# Mutating a nanobody against an AP complex sigma subunit

The target is AP complex subunit sigma from Wallemia.

Target sequence: MIESILIFNQQGKPRIIKNYDDKINKSELIKESYNLIKDRKDVCNFINQGQYTLVYRNYATLYFCLLINQQESLLASLDLIHVLVESLDKLFESVCELDLIFNFDKVHLLIDQFVQGGLVIETNVNQIVSSCEFSSSFVYIY

Starting nanobody, numbered sequentially along the chain: QVQLQESGGGLVQPGGSLRLSCAASGTLSDDSSYGWYRQAPGKERELVASILNGGPIKYAESVEGRFTISRDNVKNTLYLQMNSLKPEDTAMYYCRDRLEDSWGQGTQVTVSS

Predicted complex (target, then binder):
């Protein structure tokens, strides 16, 4: 099971949190995950934390993280991070931090096409992206 | 966990104005984007406006120029100033801490003769 999906910037500011286990304290998870990752070399990696494993990748100045339980494959989880990154990259044509901030609901919709209730429901990048077809028109002010 | 409470809704004539408030029980997060959403009867909840501390604001095109979102970090309160109200603005309005996924209970806005 995927317990949480987390995206941080390099200063530890969270941008996306999907929590599938209501027993997890979001604020504590964010702090703990950032502290474990911030001083590590930026390669796709994992860190065991008791009953959970934190699996992460640095991309486009962001940390992309999955918190998984012991029933989930580490190797499959690394592949899932690649699916998430590639899907966002396709949706935003080279995703950056500002895309996550401005398009928060669309990013959550994309994640919902990928994972529901901690279960992977789709891994085809083109299908994930095409299923994010709803949108309202918006005006952005920096 | 911070609680959100909306107020300021009511009945108003077309062309009128309302100011919605969303009081937080604690400090507004510097890291979160806060949003106003609305839900008309039989429709899905939709984003109206969102604001990140110190920066980016986003409006639905249907309300741009008429609505203004703001946040007061001293009072820990979000506002939605709604001007030139139209019947299609009739909805339950909710504030949301988007990062924590917390919602207020909503305040009704009704625009009607």
């Amino acid at each position: 099971m995927i317990e949480s999906i987390l995206i941080f910037n390099q200063q530890g500011k969270p941008r996306i949190i999907k929590n599938y286990d209501d027993k997890i304290n979001k604020s504590e998870l964010i702090k703990e995950s950032y502290n474990l990752i911030k001083d590590r070399k930026d390669v796709c990696n994992f860190i065991n934390q008791g009953q959970y494993t934190l699996v992460y990748r640095n991309y486009a100045t962001l940390y992309f993280c999955l918190l998984i339980n012991q029933q989930e494959s580490l190797l499959a989880s690394l592949d899932l991070i690649h699916v998430l990154v590639e899907s966002l990259d396709k949706l935003f044509e080279s995703v950056c931090e500002l895309d996550l901030i401005f398009n928060f609901d669309k990013v959550h919709l994309l994640i919902d096409q990928f994972v529901q209730g901690g279960l992977v429901i789709e891994t085809n990048v083109n299908q994930i992206v095409s299923s994010c077809e709803f949108s309202s028109s918006f005006v952005y002010i920096y | 966990q911070v609680q959100l409470q909306e107020s300021g809704g009511g009945l108003v004539q077309p062309g009128g104005s309302l100011r919605l408030s969303c009081a937080a029980s604690g400090t507004l997060s510097d890291d979160s984007s806060y949003g106003w959403y609305r839900q008309a009867p039989g429709k899905e909840r939709e984003l109206v406006a969102s604001i990140l501390n110190g920066g980016p604001i986003k409006y639905a095109e249907s309300v741009e120029g008429r609505f203004t979102i703001s946040r007061d970090n001293v009072k820990n309160t979000l506002y939605l100033q709604m001007n030139s109200l139209k019947p299609e603005d009739t909805a339950m309005y909710y504030c949301r801490d988007r990062l924590e996924d917390s919602w207020g209970q909503g305040t009704q806005v009704t625009v009607s003769s």

All structures and binding outcomes here are computed predictions rather than measurements.

## Round 1: G55I/P56K/Y59F

In the binder's CDR2, G55 grazes target I141 and Y142, P56 rests on F102, and Y59 lies against I141 while hydrogen-bonding to V139, backbone to backbone. Does G55I/P56K/Y59F make binding less effective than in the parent, the best design so far?

Prediction: Yes, less effective. The variant cannot be placed reliably, and no single mutation can be blamed.

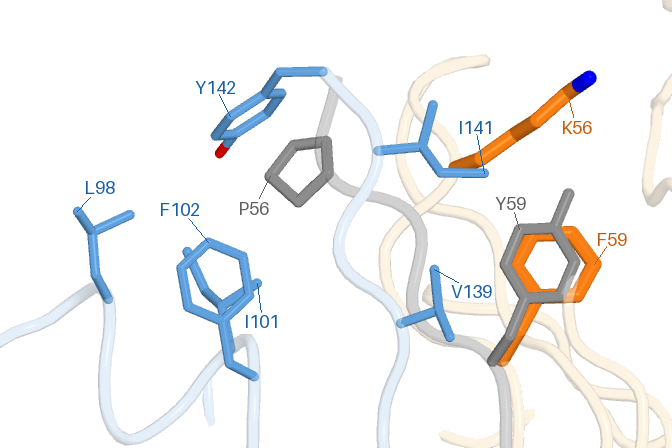
Y59F and P56K near target F102, V139 and I141, with old side chains gray, new ones orange and target residues blue. Throughout, dashed lines are the polar contacts of just the one model drawn; some don't hold up in repeat predictions, and the text doesn't count them.

## Round 2: P56V

Binder P56 sits against target F102. Would I regret ordering P56V?

Prediction: Probably; binding gets much worse. No dependable pose emerges. Valine is also nonpolar, so the loss may reflect proline's shape or its restraint on the backbone.

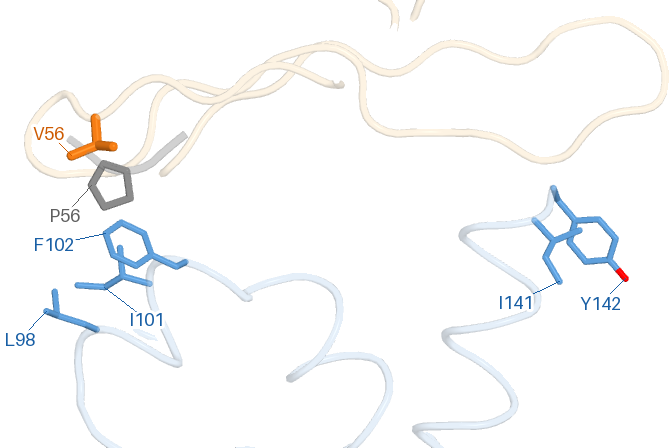
P56V with target L98, I101 and F102.

## Round 3: D101W

Binder D101, in CDR3, only brushes target K26. How would affinity compare with D101W as the sole change?

Prediction: Lower than the parent's. The pose becomes uncertain, which so marginal a contact does little to explain.

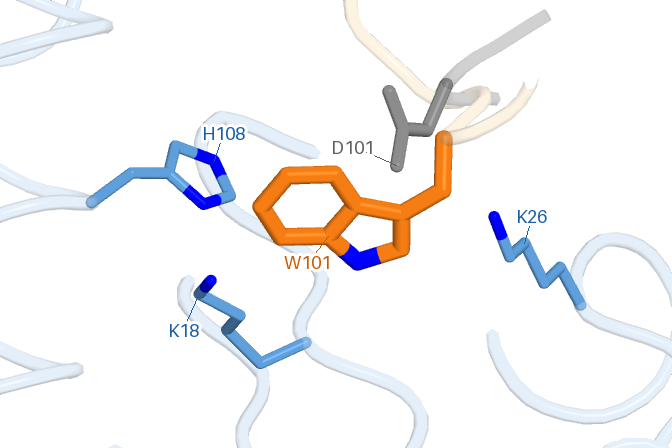
D101W overlaid on the parent's pose, with target K18, K26 and H108.

## Round 4: I57L/K58F/R96H

Binder I57 pairs backbones with target I141. Binder K58 hydrogen-bonds to the target's F102 backbone and touches F102, F138 and Y140, while CDR3's R96 forms a salt bridge with target D105. Does I57L/K58F/R96H affect binding?

Prediction: It seems to: binding weakens greatly, with no trustworthy pose. Phenylalanine cannot donate lysine's side-chain hydrogen bond, though that is only one possible cause.

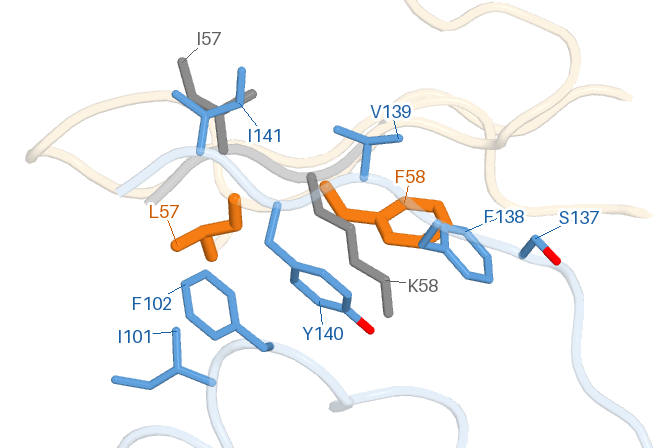
K58F and I57L overlaid on the parent's pose, near target F102, Y140 and I141.

## Round 5: G55P/P56L/R96H

Binder G55 skims target I141 and Y142, P56 meets F102, and R96 pairs with D105. Does G55P/P56L/R96H render the binder less effective?

Prediction: No; about equally effective, so the parent stays. Binder L56 covers target I101 and F102, while P55 and H96 make no lasting contact. Backbone bonds to target V139 and I141 disappear, as does binder K58's contact with F138. Leucine's broader packing may offset these losses.

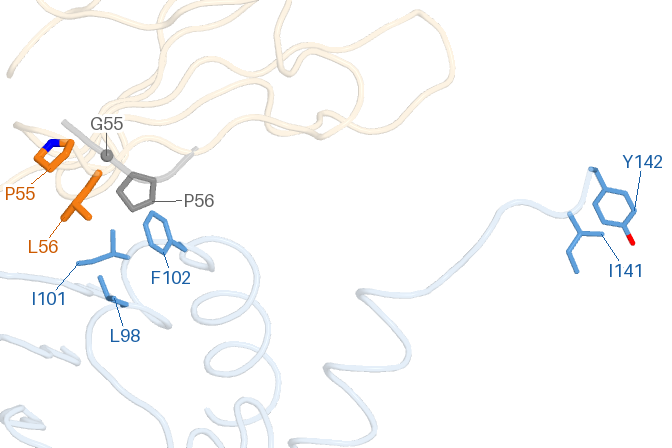
P56L and G55P near target I101, F102 and I141.

## Round 6: D31L

In CDR1, binder D31 lies against target K13 and P14, forming a salt bridge with K13. Is D31L an order I'd regret?

Prediction: Not really; binding is about unchanged, and the parent stays. Binder L31 keeps only the P14 contact. The pose shifts, adding a backbone hydrogen bond from binder L99 to target K26 but losing the F138 contacts and the I141 backbone bond. The K13 salt bridge appears dispensable.

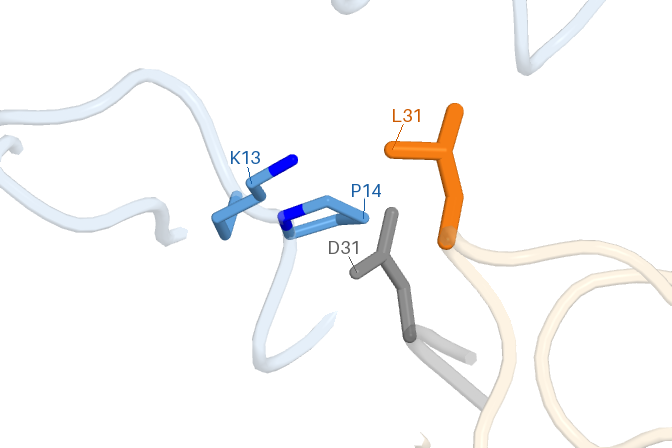
D31L beside target K13 and P14.

## Round 7: R96T

Binder R96 pairs its positive charge with target D105. Imagine the parent with only R96T: how would its affinity compare?

Prediction: Lower, and the placement is unreliable. Short, neutral threonine presumably cannot replace the salt bridge, although round 5 tolerated its loss alongside other mutations.

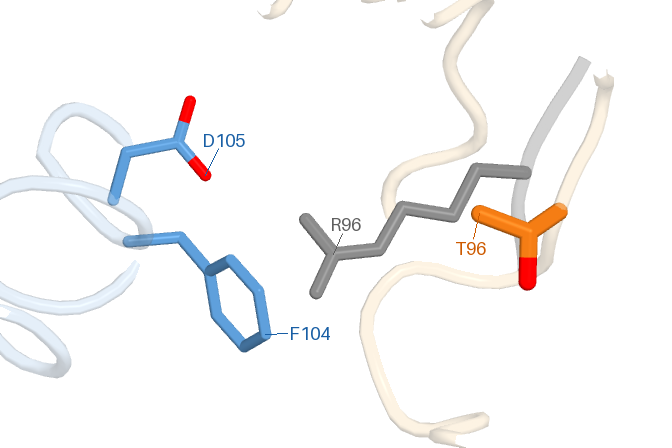
R96T with target F104 and D105.

## Round 8: D31V

Binder D31 touches target P14 and is salt-bridged to K13. Does D31V affect binding?

Prediction: It seems to: binding improves, making this the new parent. Binder V31 rests on target P14, and the pose shifts with the gains and losses seen for leucine. In addition, binder E44 reaches target V139 and binder P56 reaches L98. Compact valine may seat better, though its own contact does not explain the advantage.

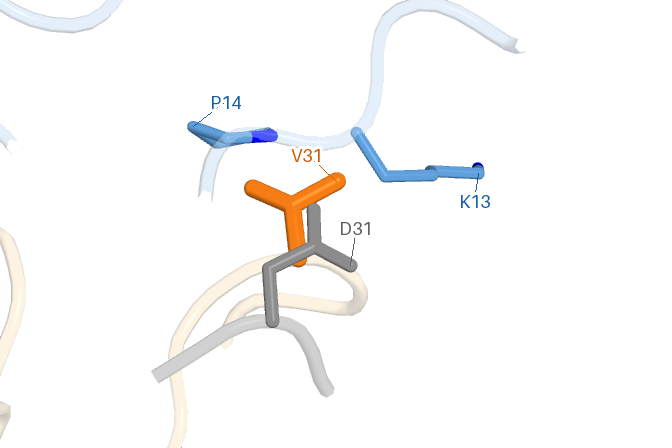
D31V beside target K13 and P14.

## Round 9: R96L

Binder R96 still bridges to target D105. Does R96L make the binder less effective?

Prediction: Yes, far less effective, with no settled pose. Leucine offers the aspartate neither charge nor a hydrogen bond, a likely reason.

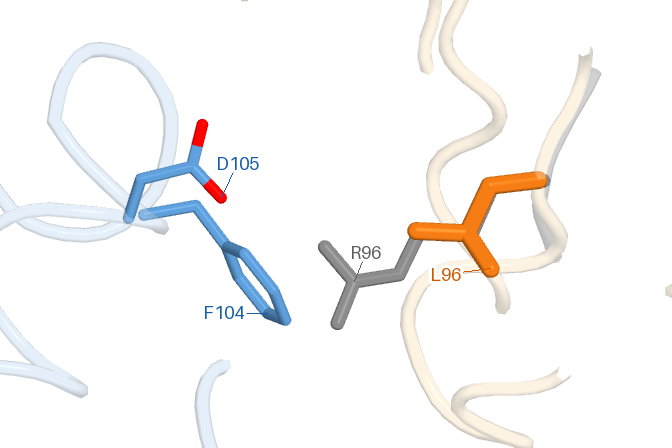
R96L with target F104 and D105.

## Round 10: E100F

Binder E100, in CDR3, makes only glancing contact with target K26 and S27. Would I regret ordering E100F?

Prediction: No, it improves binding, and the variant becomes the parent. Binder F100 lies against target K26. Lysine's charged tip sits on a long hydrocarbon stem, which plausibly suits an aromatic ring.

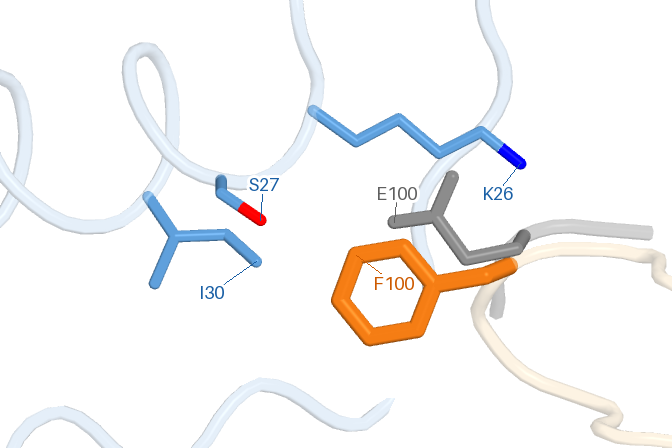
E100F with target K26, S27 and I30.

## Round 11: S33P/G55F/R98Q

Binder S33 in CDR1 and G55 in CDR2 make no persistent target contact, while R98 in CDR3 leans on target F104. How would affinity compare after S33P/G55F/R98Q?

Prediction: Higher, and all three mutations carry forward. Binder F55 meets target R15 and I101, Q98 keeps the F104 contact, and F100 now also reaches I30. Binder P33 stays off the target. The added packing may help, but the credit cannot be divided.

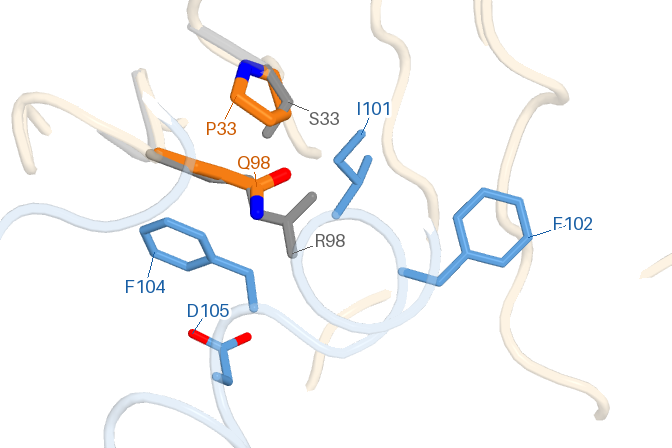
R98Q and S33P with target I101, F102, F104 and D105.

## Round 12: P56A

Binder P56 remains against target F102. Does P56A affect binding?

Prediction: It seems to: binding weakens sharply. Binder A56 still touches target F102, and binder K58 gains a hydrogen bond to N103, but binder F55 loses target I101. Proline may help hold the neighboring ring in place.

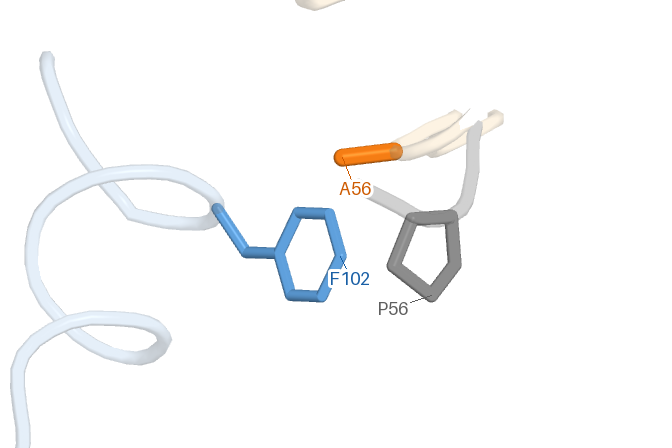
P56A beside target F102.

## Round 13: F55Y/R96G/F100M

Binder F55 contacts target R15 and I101, R96 pairs with D105, and F100 covers K26 and I30. Does F55Y/R96G/F100M render the binder less effective?

Prediction: Yes, much less effective, and the pose is unresolved. Losing arginine is a plausible cause given rounds 7 and 9, but the other mutations may contribute.

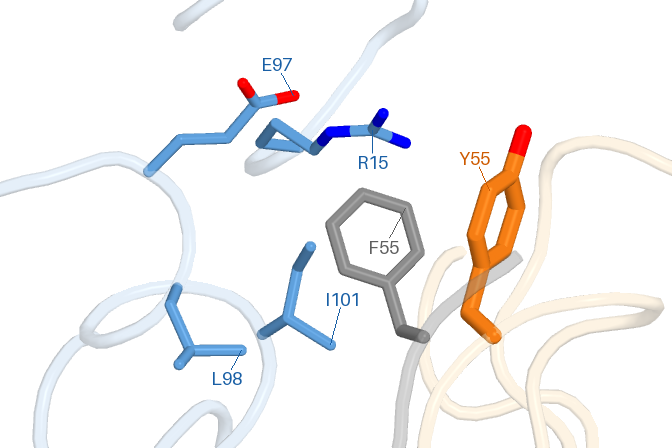
F55Y overlaid on the parent's pose, with target R15, E97, L98 and I101.

## Round 14: F100E

Binder F100 rests on the target's helical K26 and I30. Is F100E something I'd regret ordering?

Prediction: Probably; binding gets worse. Glutamate scarcely reaches target K26, and binder L99 trades target I16 for F104. Together with round 10, this suggests that nonpolar packing serves better here than an opposite charge.

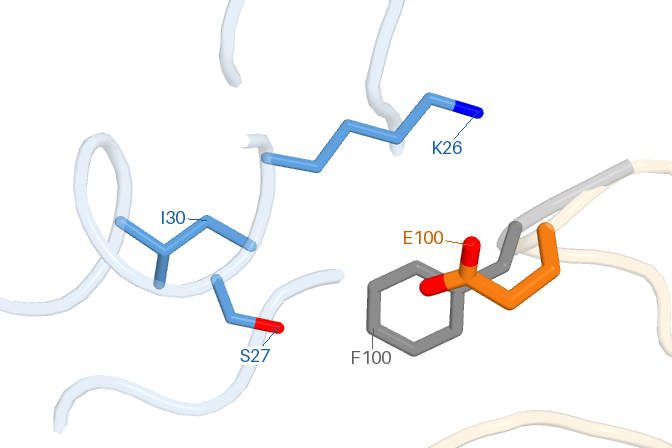
F100E with target K26, S27 and I30.

## Round 15: L99D

Binder L99, in CDR3, nestles against target P14, R15, I16 and I17. How would a version differing only by L99D compare in affinity?

Prediction: Far lower. The binder adopts a different pose, with its D99 touching target K13 and forming a salt bridge with R15. That pairing apparently cannot repay the lost hydrophobic fit.

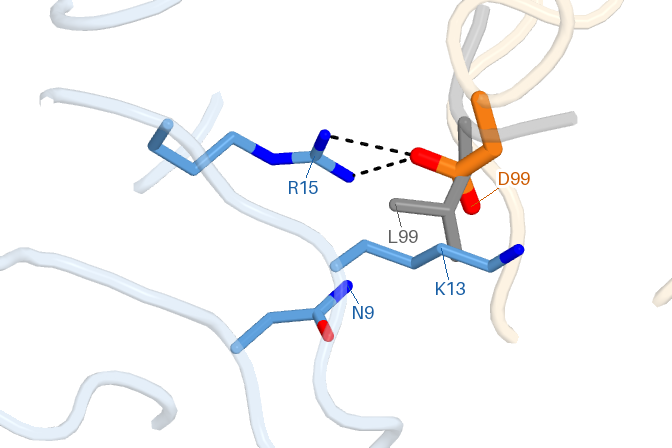
L99D with target N9, K13 and R15, the parent overlaid on the variant's pose.

## Round 16: F55I

Binder F55 lies across target R15 and I101. Does F55I affect binding?

Prediction: It seems to: binding weakens. Isoleucine makes no sustained contact, and target F102 loses its packing with binder P56 and K58, meeting I57 instead. The ring's reach and flat face probably matter beyond hydrophobicity alone.

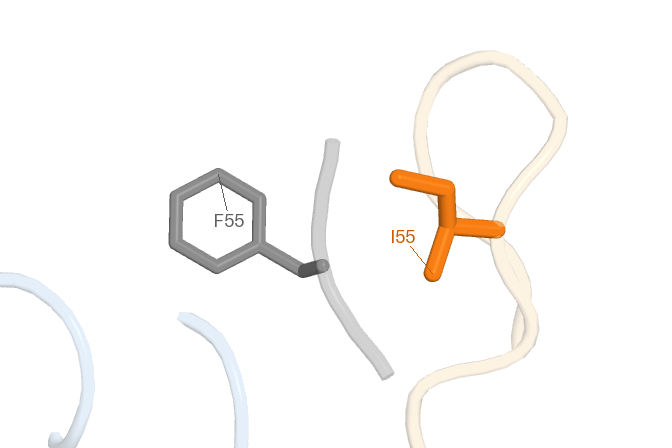
F55I with the parent overlaid on the variant's pose and no target residue near enough to draw.

## Round 17: P56R/F100S/D101S

Binder P56 touches target F102, F100 covers K26 and I30, and D101 grazes K26. Does P56R/F100S/D101S make the binder less effective?

Prediction: Yes, far less effective, with no credible placement. Two nonpolar packing residues become polar, a likely cost, though their separate effects are unknown.

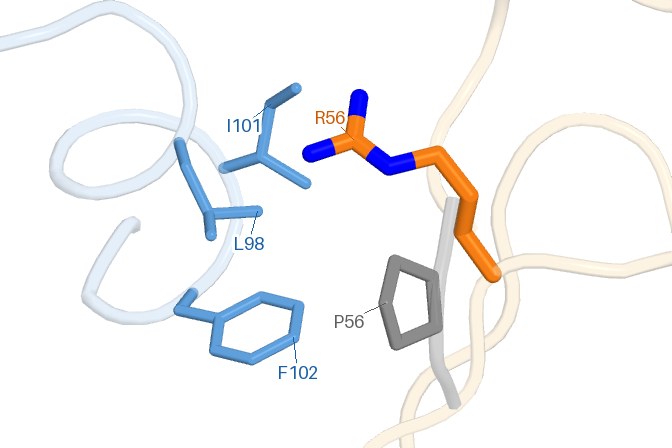
P56R overlaid on the parent's pose, with target L98, I101 and F102.

## What this target wants

The best design comes from round 11 and carries D31V/S33P/G55F/R98Q/E100F. It is predicted to bind far better than the starting nanobody, with a confidently modelled interface.

Final sequence: QVQLQESGGGLVQPGGSLRLSCAASGTLSDVSPYGWYRQAPGKERELVASILNGFPIKYAESVEGRFTISRDNVKNTLYLQMNSLKPEDTAMYYCRDQLFDSWGQGTQVTVSS

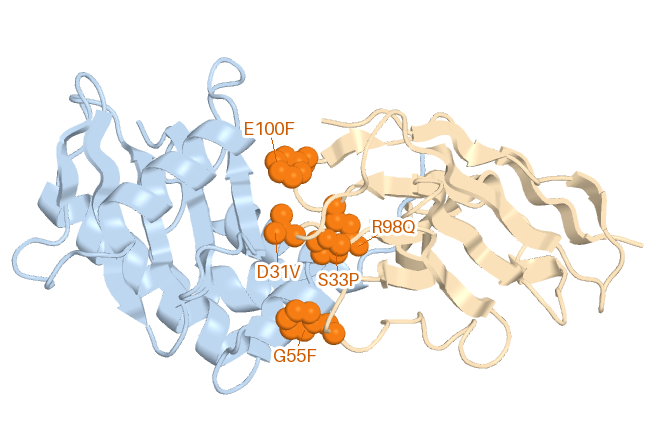
The final complex, with the target pale blue, the binder pale orange and mutated side chains as orange spheres.

The predictions favor nonpolar packing supported by a few polar anchors. In CDR1, compact V31 suits target K13 and P14. In CDR2, aromatic F55 spans target R15 and I101, and rigid P56 meets F102. In CDR3, hydrophobic L99 fits target P14 through I17, and aromatic F100 covers K26 and I30. Binder L52 and Q98 add contacts with target I101 and F104, respectively, though neither is tested alone.

The modelled anchors are binder R96 and framework Y37 at target D105, and binder K58 at the target's F102 backbone. Of these, positively charged R96 has the most direct support.

The predictions argue against acidic residues at binder positions 99 and 100, even beside positive target residues, and against isoleucine at 55 or tryptophan at 101. They also discourage replacing P56 or R96, whose loss is tolerated only within G55P/P56L/R96H.